Antibody variants against an archaeal SWIM-type domain-containing protein

The target is a SWIM-type domain-containing protein from Archaea.

Target sequence: MPMPDWIIEWIEKDRLVRNKYKISRKYLRRSKSMQFIEGEKKQDSEEWAWFKYMVISKKYGKYWVRYTDGLYECNCPFFSHRGICSHILGIAQLIDVWPKKETIFPSQKND

Starting antibody Fv, with its heavy (H:) and light (L:) chains each numbered sequentially: VH: EVTLKESGPALVKPTQTLTLTCTFSGFSLSDIRVTVGWIRQPPGKALEWLANISGYKLILYNPSLKNRLTISKDTSKNQVVLTMTNMDPVDTATYYCARLYTFIFDVWGQGTMVTVSS VL: DIQMTQSPSSLSASVGDRVTITCLASEDILESLAWYQQKPGKAPKLLIYAASKLQSGVPSRFSGSGSGTDYTLTISSLQPEDFATYYCQQHDHTPYTFGGGTKVEIK

Backbone model:
């Protein structure tokens, strides 16, 4: 699947996320910087139940990315701030597996 | 302050099922990025990881014990429950629950000692 | 399964000593290693994560280093409150496994 429209919109509207997207393109040019560690498919499916990657930054060392059925996590500070990061964007672009919007932006209709 | 506390029986007979409850405060499993795990430590021996359950959909078990373990949560009560079937004297240990945040166990409960004996 | 081998299993030291504890993984764990301190009758306390990153509130005399399969915890100047058992744990690949522990005792 191509990048979701809601992520394109987020990159367009948020300068800090846009900078992380640009950085993620550098990880894609050096695919060895993104290493699969482990994971498990859902029963009788090609869909991931969960997986884990290591992303190697030349400058800052190693960061972990974990995915669980639409939820991405990373141990980098920017992820804690925005719920996305260059490491997640790199993995998502590499393997074409994107976060679900509701794991970052909970529904507003339940207020 | 983040705290966790284990509760359950101190004595279990061989073959019985152990049920342990972790009650916690200062965080919630409504935060889908938080996980609670269980670890045990036999007297004078190394720690052994048992299971993790996240606020989202992730459940992981130690493969060597998978057939004996069930982990569940009650988000509204701030509780996680571990069930272990067919207890044996070798399962005598202190059982801990702990919060996993950013891939590591950063806060642990005090532990509860479970003795398996006739 | 990744086996974690700690050495030494115990050591005796005096206040002010530099203490070094080693943890060997059976395969490359990509610096996905934590160190815990455990005092008798108490739960483990996280000291170091990601091989070298100090947990908030942990004194700077604790440091971690290493890569690949070889990792080290160092206490630069041992204090009275540091007499405890120390455990390493890999969090690279399931099942998550712990070292056998290193007991640091008063000389």

All structures and outcomes here are predictions from a structural model, and none has been verified by measurement.

The first variant is H:K57N, and predicted affinity decreases sharply. In the starting design, this CDR-H2 lysine forms a salt bridge with target D69, although it also lies near the like charge of target K100. With asparagine there, the antibody has no reliable modelled pose. Losing the charge pair is a plausible cause, but there are no new contacts to check.

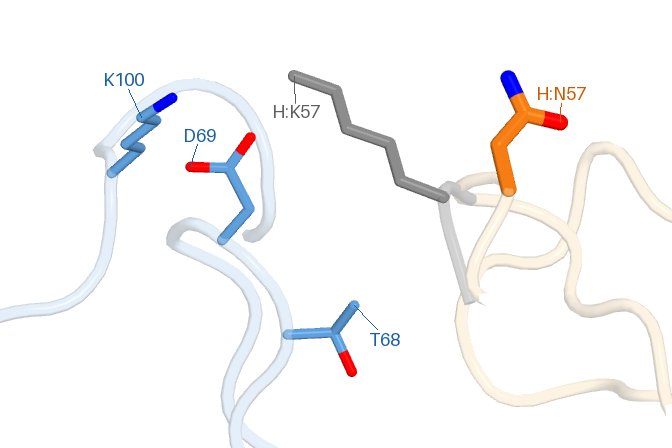
H:K57N laid onto the starting pose near target T68, D69 and K100, with the old side chain gray, the new one orange and target residues blue. The close-ups each come from a single predicted structure, whose polar contacts are dashed; only those that persist from model to model count as bonds in the text.

H:F103V + L:E31Y + L:S32W is a far poorer predicted binder than the start. Originally, H:F103 in CDR-H3 rests against target W64, R66 and N75. In CDR-L1, L:E31 pairs with target K62 and L:S32 hydrogen-bonds to target W64. The variant removes a ring, drops a charge and adds bulk all at once. It cannot be placed with confidence, and no single swap can be blamed.

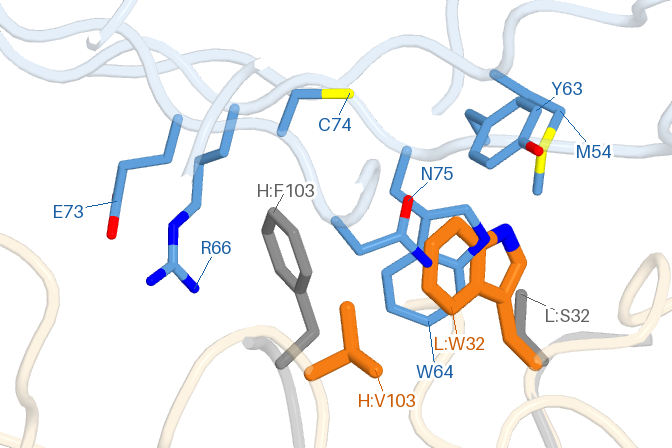
H:F103V and L:S32W overlaid on the starting pose, around target M54, W64, R66 and N75.

On its own, H:F103H is expected to reduce affinity greatly. Again no dependable pose emerges. Histidine is smaller and more polar than phenylalanine, which suggests that the patch around target W64 and R66 prefers a larger, more hydrophobic ring.

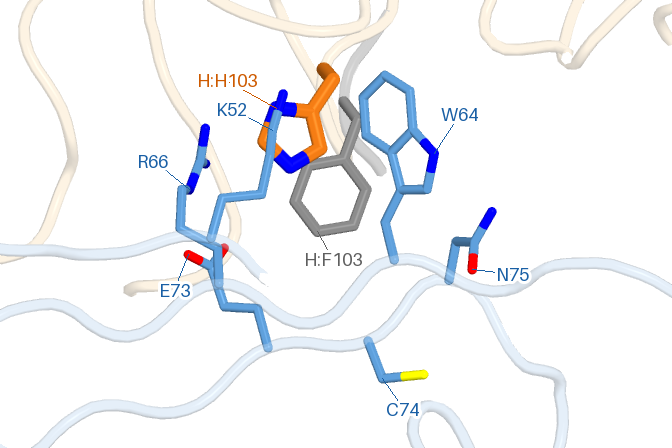
H:F103H overlaid on the starting pose, beside target K52, W64, R66 and N75.

With L:D92L, predicted affinity increases sharply. This CDR-L3 position keeps its backbone hydrogen bond to target K52, and the leucine adds packing against target I37. A hydrophobic side chain probably suits that neighbor better than a carboxylate, which is costly to take out of water. The swap is carried forward.

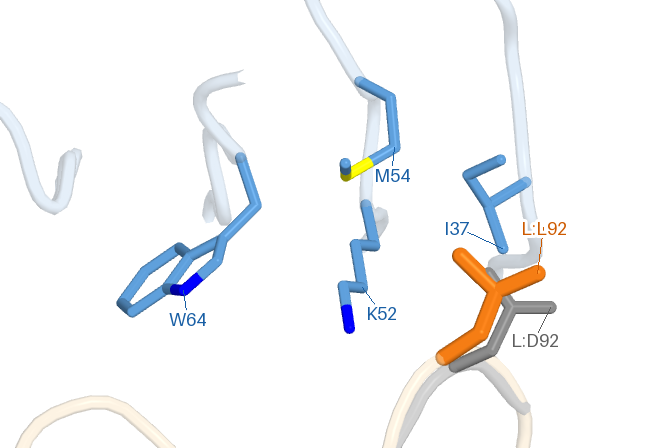
L:D92L among target I37, K52, M54 and W64.

Adding L:H93K gives a better predicted binder, which becomes the best design so far. Lysine lies against target I37 and E38, just as histidine did, while packing on target K62 passes from L:E31 to L:L30. A positive charge near the acidic E38 may help, though no salt bridge appears.

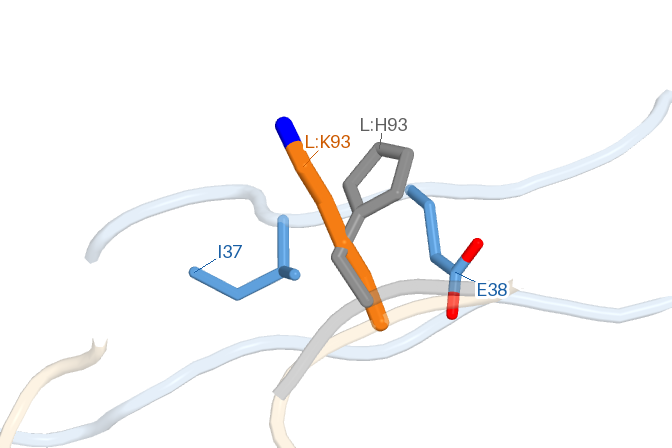
L:H93K next to target I37 and E38.

Predicted affinity decreases with H:T35S + H:Y56T + L:T94V, so these swaps are dropped. H:Y56 in CDR-H2 spans target T68, L71 and T103 and hydrogen-bonds to the backbone of target D69, whereas threonine reaches only L71. L:V94 keeps the backbone hydrogen bond to target E38 but has no hydroxyl for the side-chain one. H:S35 loses a faint contact with target R66, and H:R33 and H:K57 also lose packing. Any of these losses could contribute.

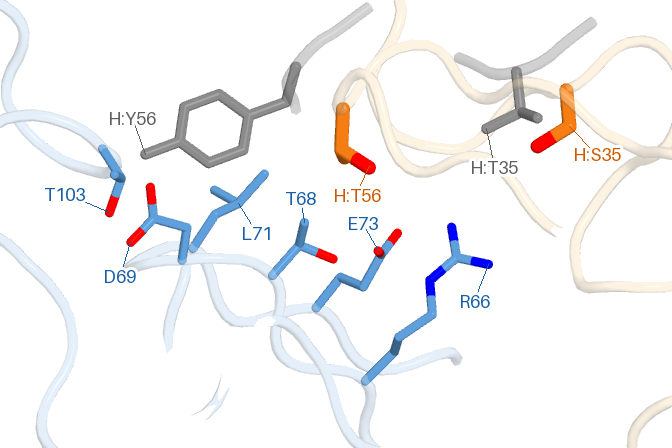
H:Y56T and H:T35S with target R66, T68, D69, L71 and T103.

H:T102S leaves predicted affinity about the same. The CDR-H3 threonine has no consistent partner, while serine touches target W64. The extra contact brings no clear benefit, and the variant is set aside.

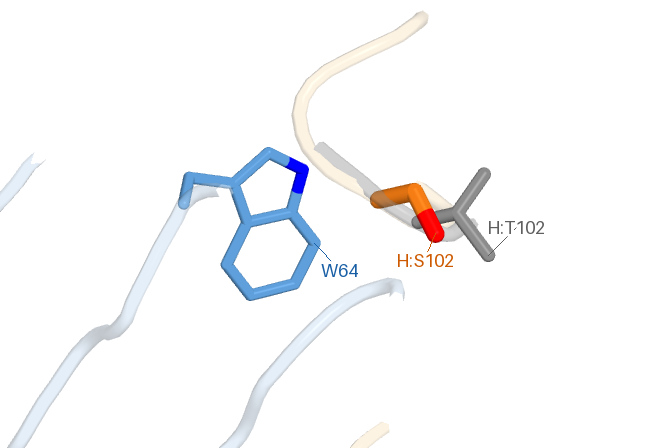
H:T102S beside target W64.

H:L58A + L:S32Y + L:L92M is a much poorer predicted binder than the best design so far. H:L58 in CDR-H2 sits against target W50, R66 and T68, but alanine only grazes T68. L:M92 keeps the backbone bond to target K52 yet loses leucine's packing on target I37 and M54. L:Y32 gains packing on target M54 and W64, plus a hydrogen bond to W64. Those gains seem unable to offset the two missing leucines, though the effects cannot be separated.

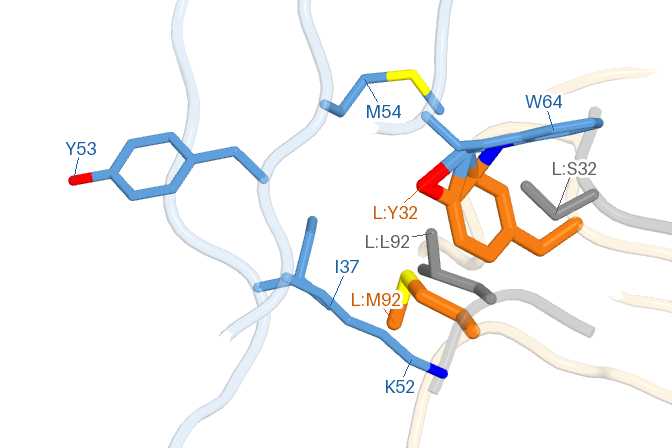
L:L92M and L:S32Y near target I37, K52, M54 and W64.

L:H91L is expected to have little effect on affinity and is not kept. Both residues hydrogen-bond to target K52 through their backbone, which may explain why the side chain can change. Nearby, L:L92 shifts from target M54 to W64.

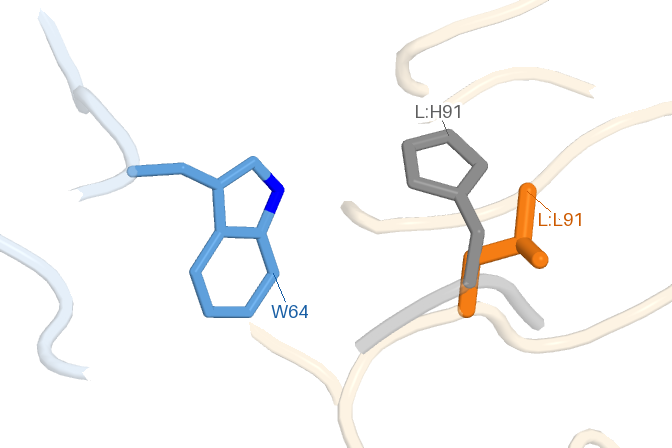
L:H91L with target W64.

Predicted affinity holds roughly steady with L:L30A. Alanine still touches target M54 and K62, as the CDR-L1 leucine does, although L:L92 loses its contact with M54. The longer side chain appears to add little, but trimming it gains nothing, so leucine stays.

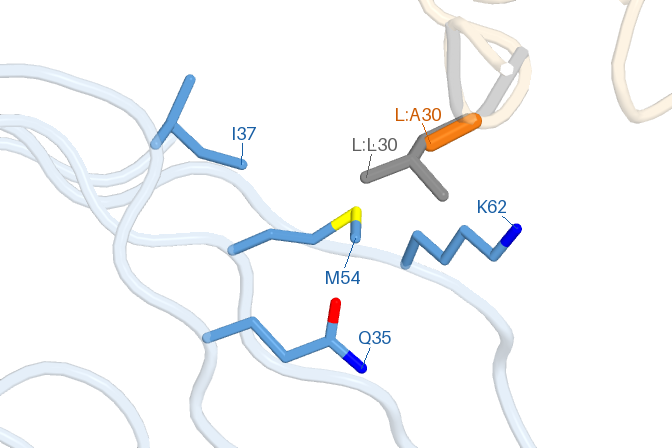
L:L30A near target Q35, I37, M54 and K62.

L:L30S is about as good a predicted binder as the best design so far, which remains unchanged. Serine keeps the contact with target M54 and gives up K62. Elsewhere, L:L92 leaves M54, L:S32 and L:A50 engage target W64, and H:F103 reaches target K52. This position seems to tolerate a small side chain, polar or not.

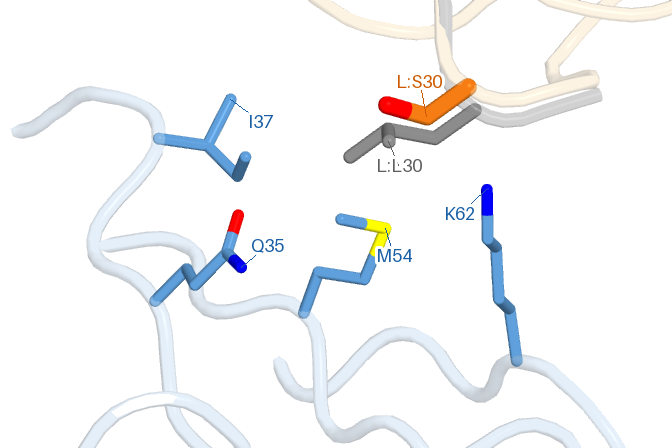
L:L30S alongside target Q35, I37, M54 and K62.

H:T35L + H:L100E + H:T102S is expected to enhance affinity, and all three swaps carry forward. H:L100 in CDR-H3 has no stable target contact, whereas glutamate forms a salt bridge with target R66. H:L35 only brushes R66, as threonine did, and H:S102 just reaches target N75. H:F103 also picks up target K52, and L:L92 moves from target M54 to W64. The salt bridge is the likeliest explanation, especially as H:T102S alone changes little, but no variant isolates it.

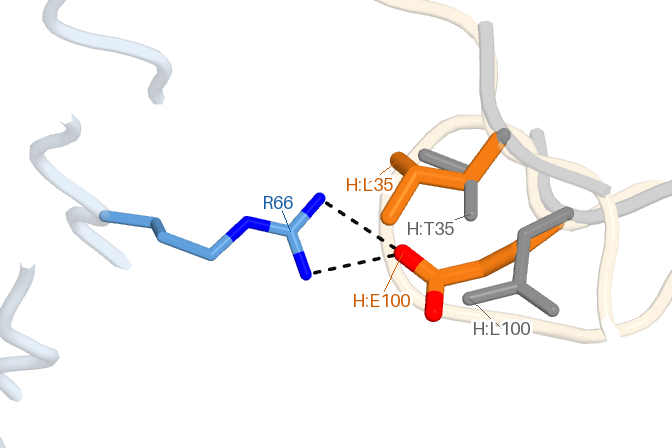
H:T35L and H:L100E around target R66.

On this background, predicted affinity decreases with H:L58Y, and leucine is retained. Tyrosine meets the same target residues, W50, R66 and T68, so its own contacts do not explain the drop. L:H91 does lose its backbone bond to target K52 while gaining contact with W64, hinting that the bulkier ring shifts the fit.

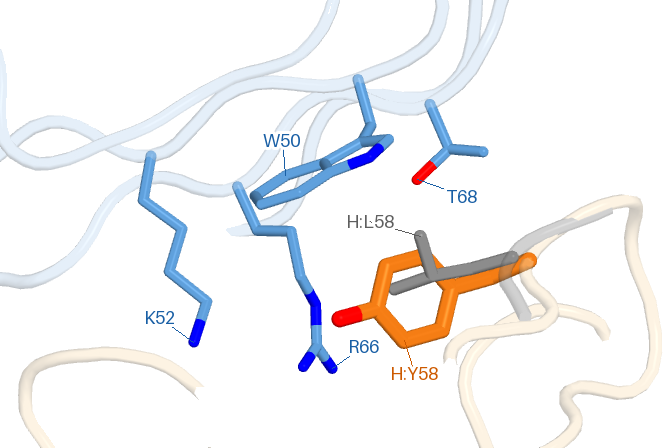
H:L58Y against target W50, K52, R66 and T68.

H:R33L + H:L58E + L:E31D makes a poorer predicted binder and is dropped. In CDR-H1, H:L33 adds target L71 and E73 to arginine's contact with F79, and L:D31 preserves the salt bridge to target K62. H:E58, however, loses target W50 and only skims R66 and T68. That lost packing may be the main cost. Unlike H:E100, this glutamate forms no salt bridge with R66, so a nearby opposite charge does not guarantee a pairing.

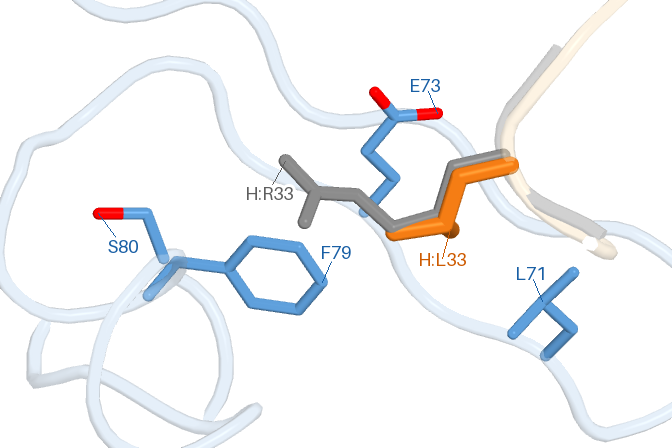
H:R33L with target L71, E73, F79 and S80.

H:F103Y brings no clear change in predicted affinity, so phenylalanine stays. Tyrosine holds on to target K52, W64 and R66 but gives up E73, C74 and N75. Set beside the histidine result, this suggests that a six-membered aromatic ring against the first three matters more than contact with the others.

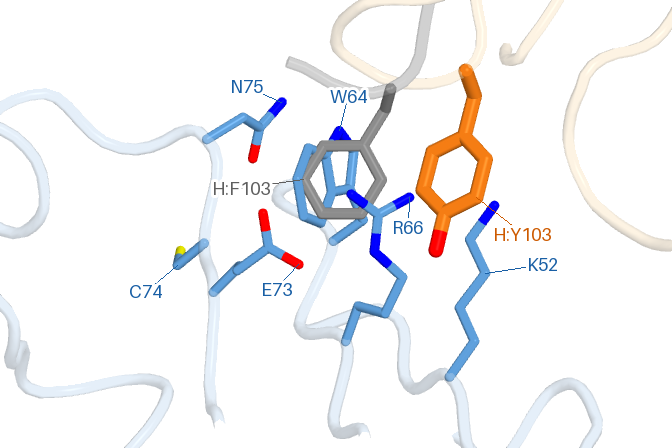
H:F103Y among target K52, W64, R66, E73, C74 and N75.

H:Y56N + H:F103L + L:E31L is expected to reduce affinity and is not adopted. H:N56 hydrogen-bonds to the target backbone at T68 instead of D69, and its packing shrinks to target L71. H:L103 retains only target K52 and W64. L:L31 touches target K62 but cannot form glutamate's salt bridge. Losing two rings and a charge pair plausibly explains the decline, in unknown shares.

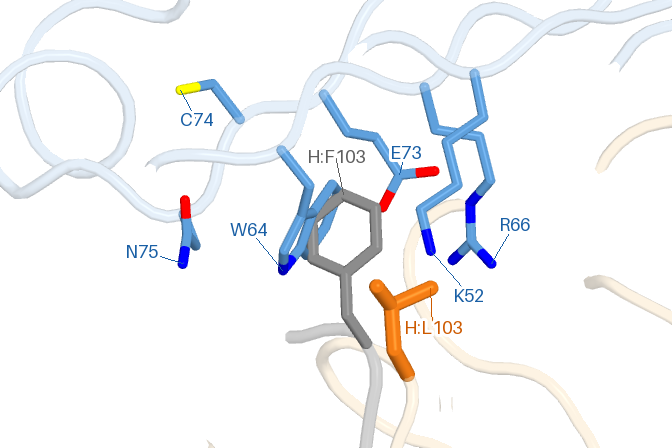
H:F103L with target K52, W64, R66, E73, C74 and N75.

The best design overall carries H:T35L + H:L100E + H:T102S + L:D92L + L:H93K. It is a far better predicted binder than the start, and its interface is modelled with confidence.

Final sequence: VH: EVTLKESGPALVKPTQTLTLTCTFSGFSLSDIRVLVGWIRQPPGKALEWLANISGYKLILYNPSLKNRLTISKDTSKNQVVLTMTNMDPVDTATYYCAREYSFIFDVWGQGTMVTVSS VL: DIQMTQSPSSLSASVGDRVTITCLASEDILESLAWYQQKPGKAPKLLIYAASKLQSGVPSRFSGSGSGTDYTLTISSLQPEDFATYYCQQHLKTPYTFGGGTKVEIK

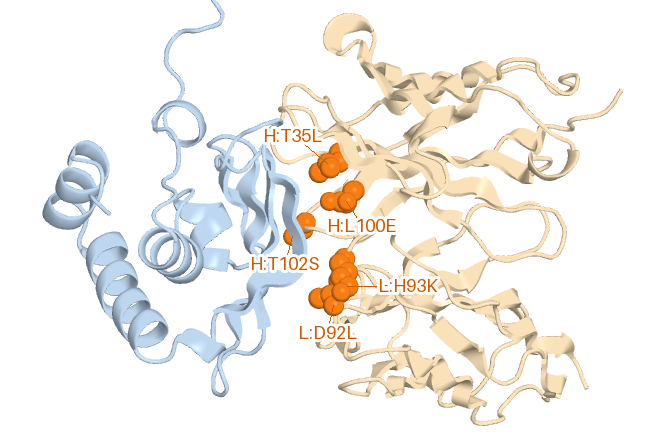
The final complex, with the target pale blue, the antibody pale orange and side chains that differ from the start as orange spheres.

Against this target, the predictions favor hydrophobic packing combined with well-placed charges. Single swaps give the firmest evidence: lysine at H:57 for target D69, phenylalanine or tyrosine at H:103 for target W64 and R66, leucine at H:58 for target W50, leucine at L:92 for target I37, and lysine at L:93 beside target E38. Combined swaps lend less certain support to glutamate at H:100 for target R66, tyrosine at H:56 across target T68, D69 and L71, an acidic residue at L:31 for target K62, and threonine at L:94 for target E38.

There is room for variation at L:30, L:91 and H:102. The predictions argue against trading the H:57 charge for asparagine, putting histidine at H:103 or enlarging H:58 to tyrosine. More tentatively, they disfavor a tiny or acidic residue at H:58 and the loss of the aromatic ring at H:56 or H:103.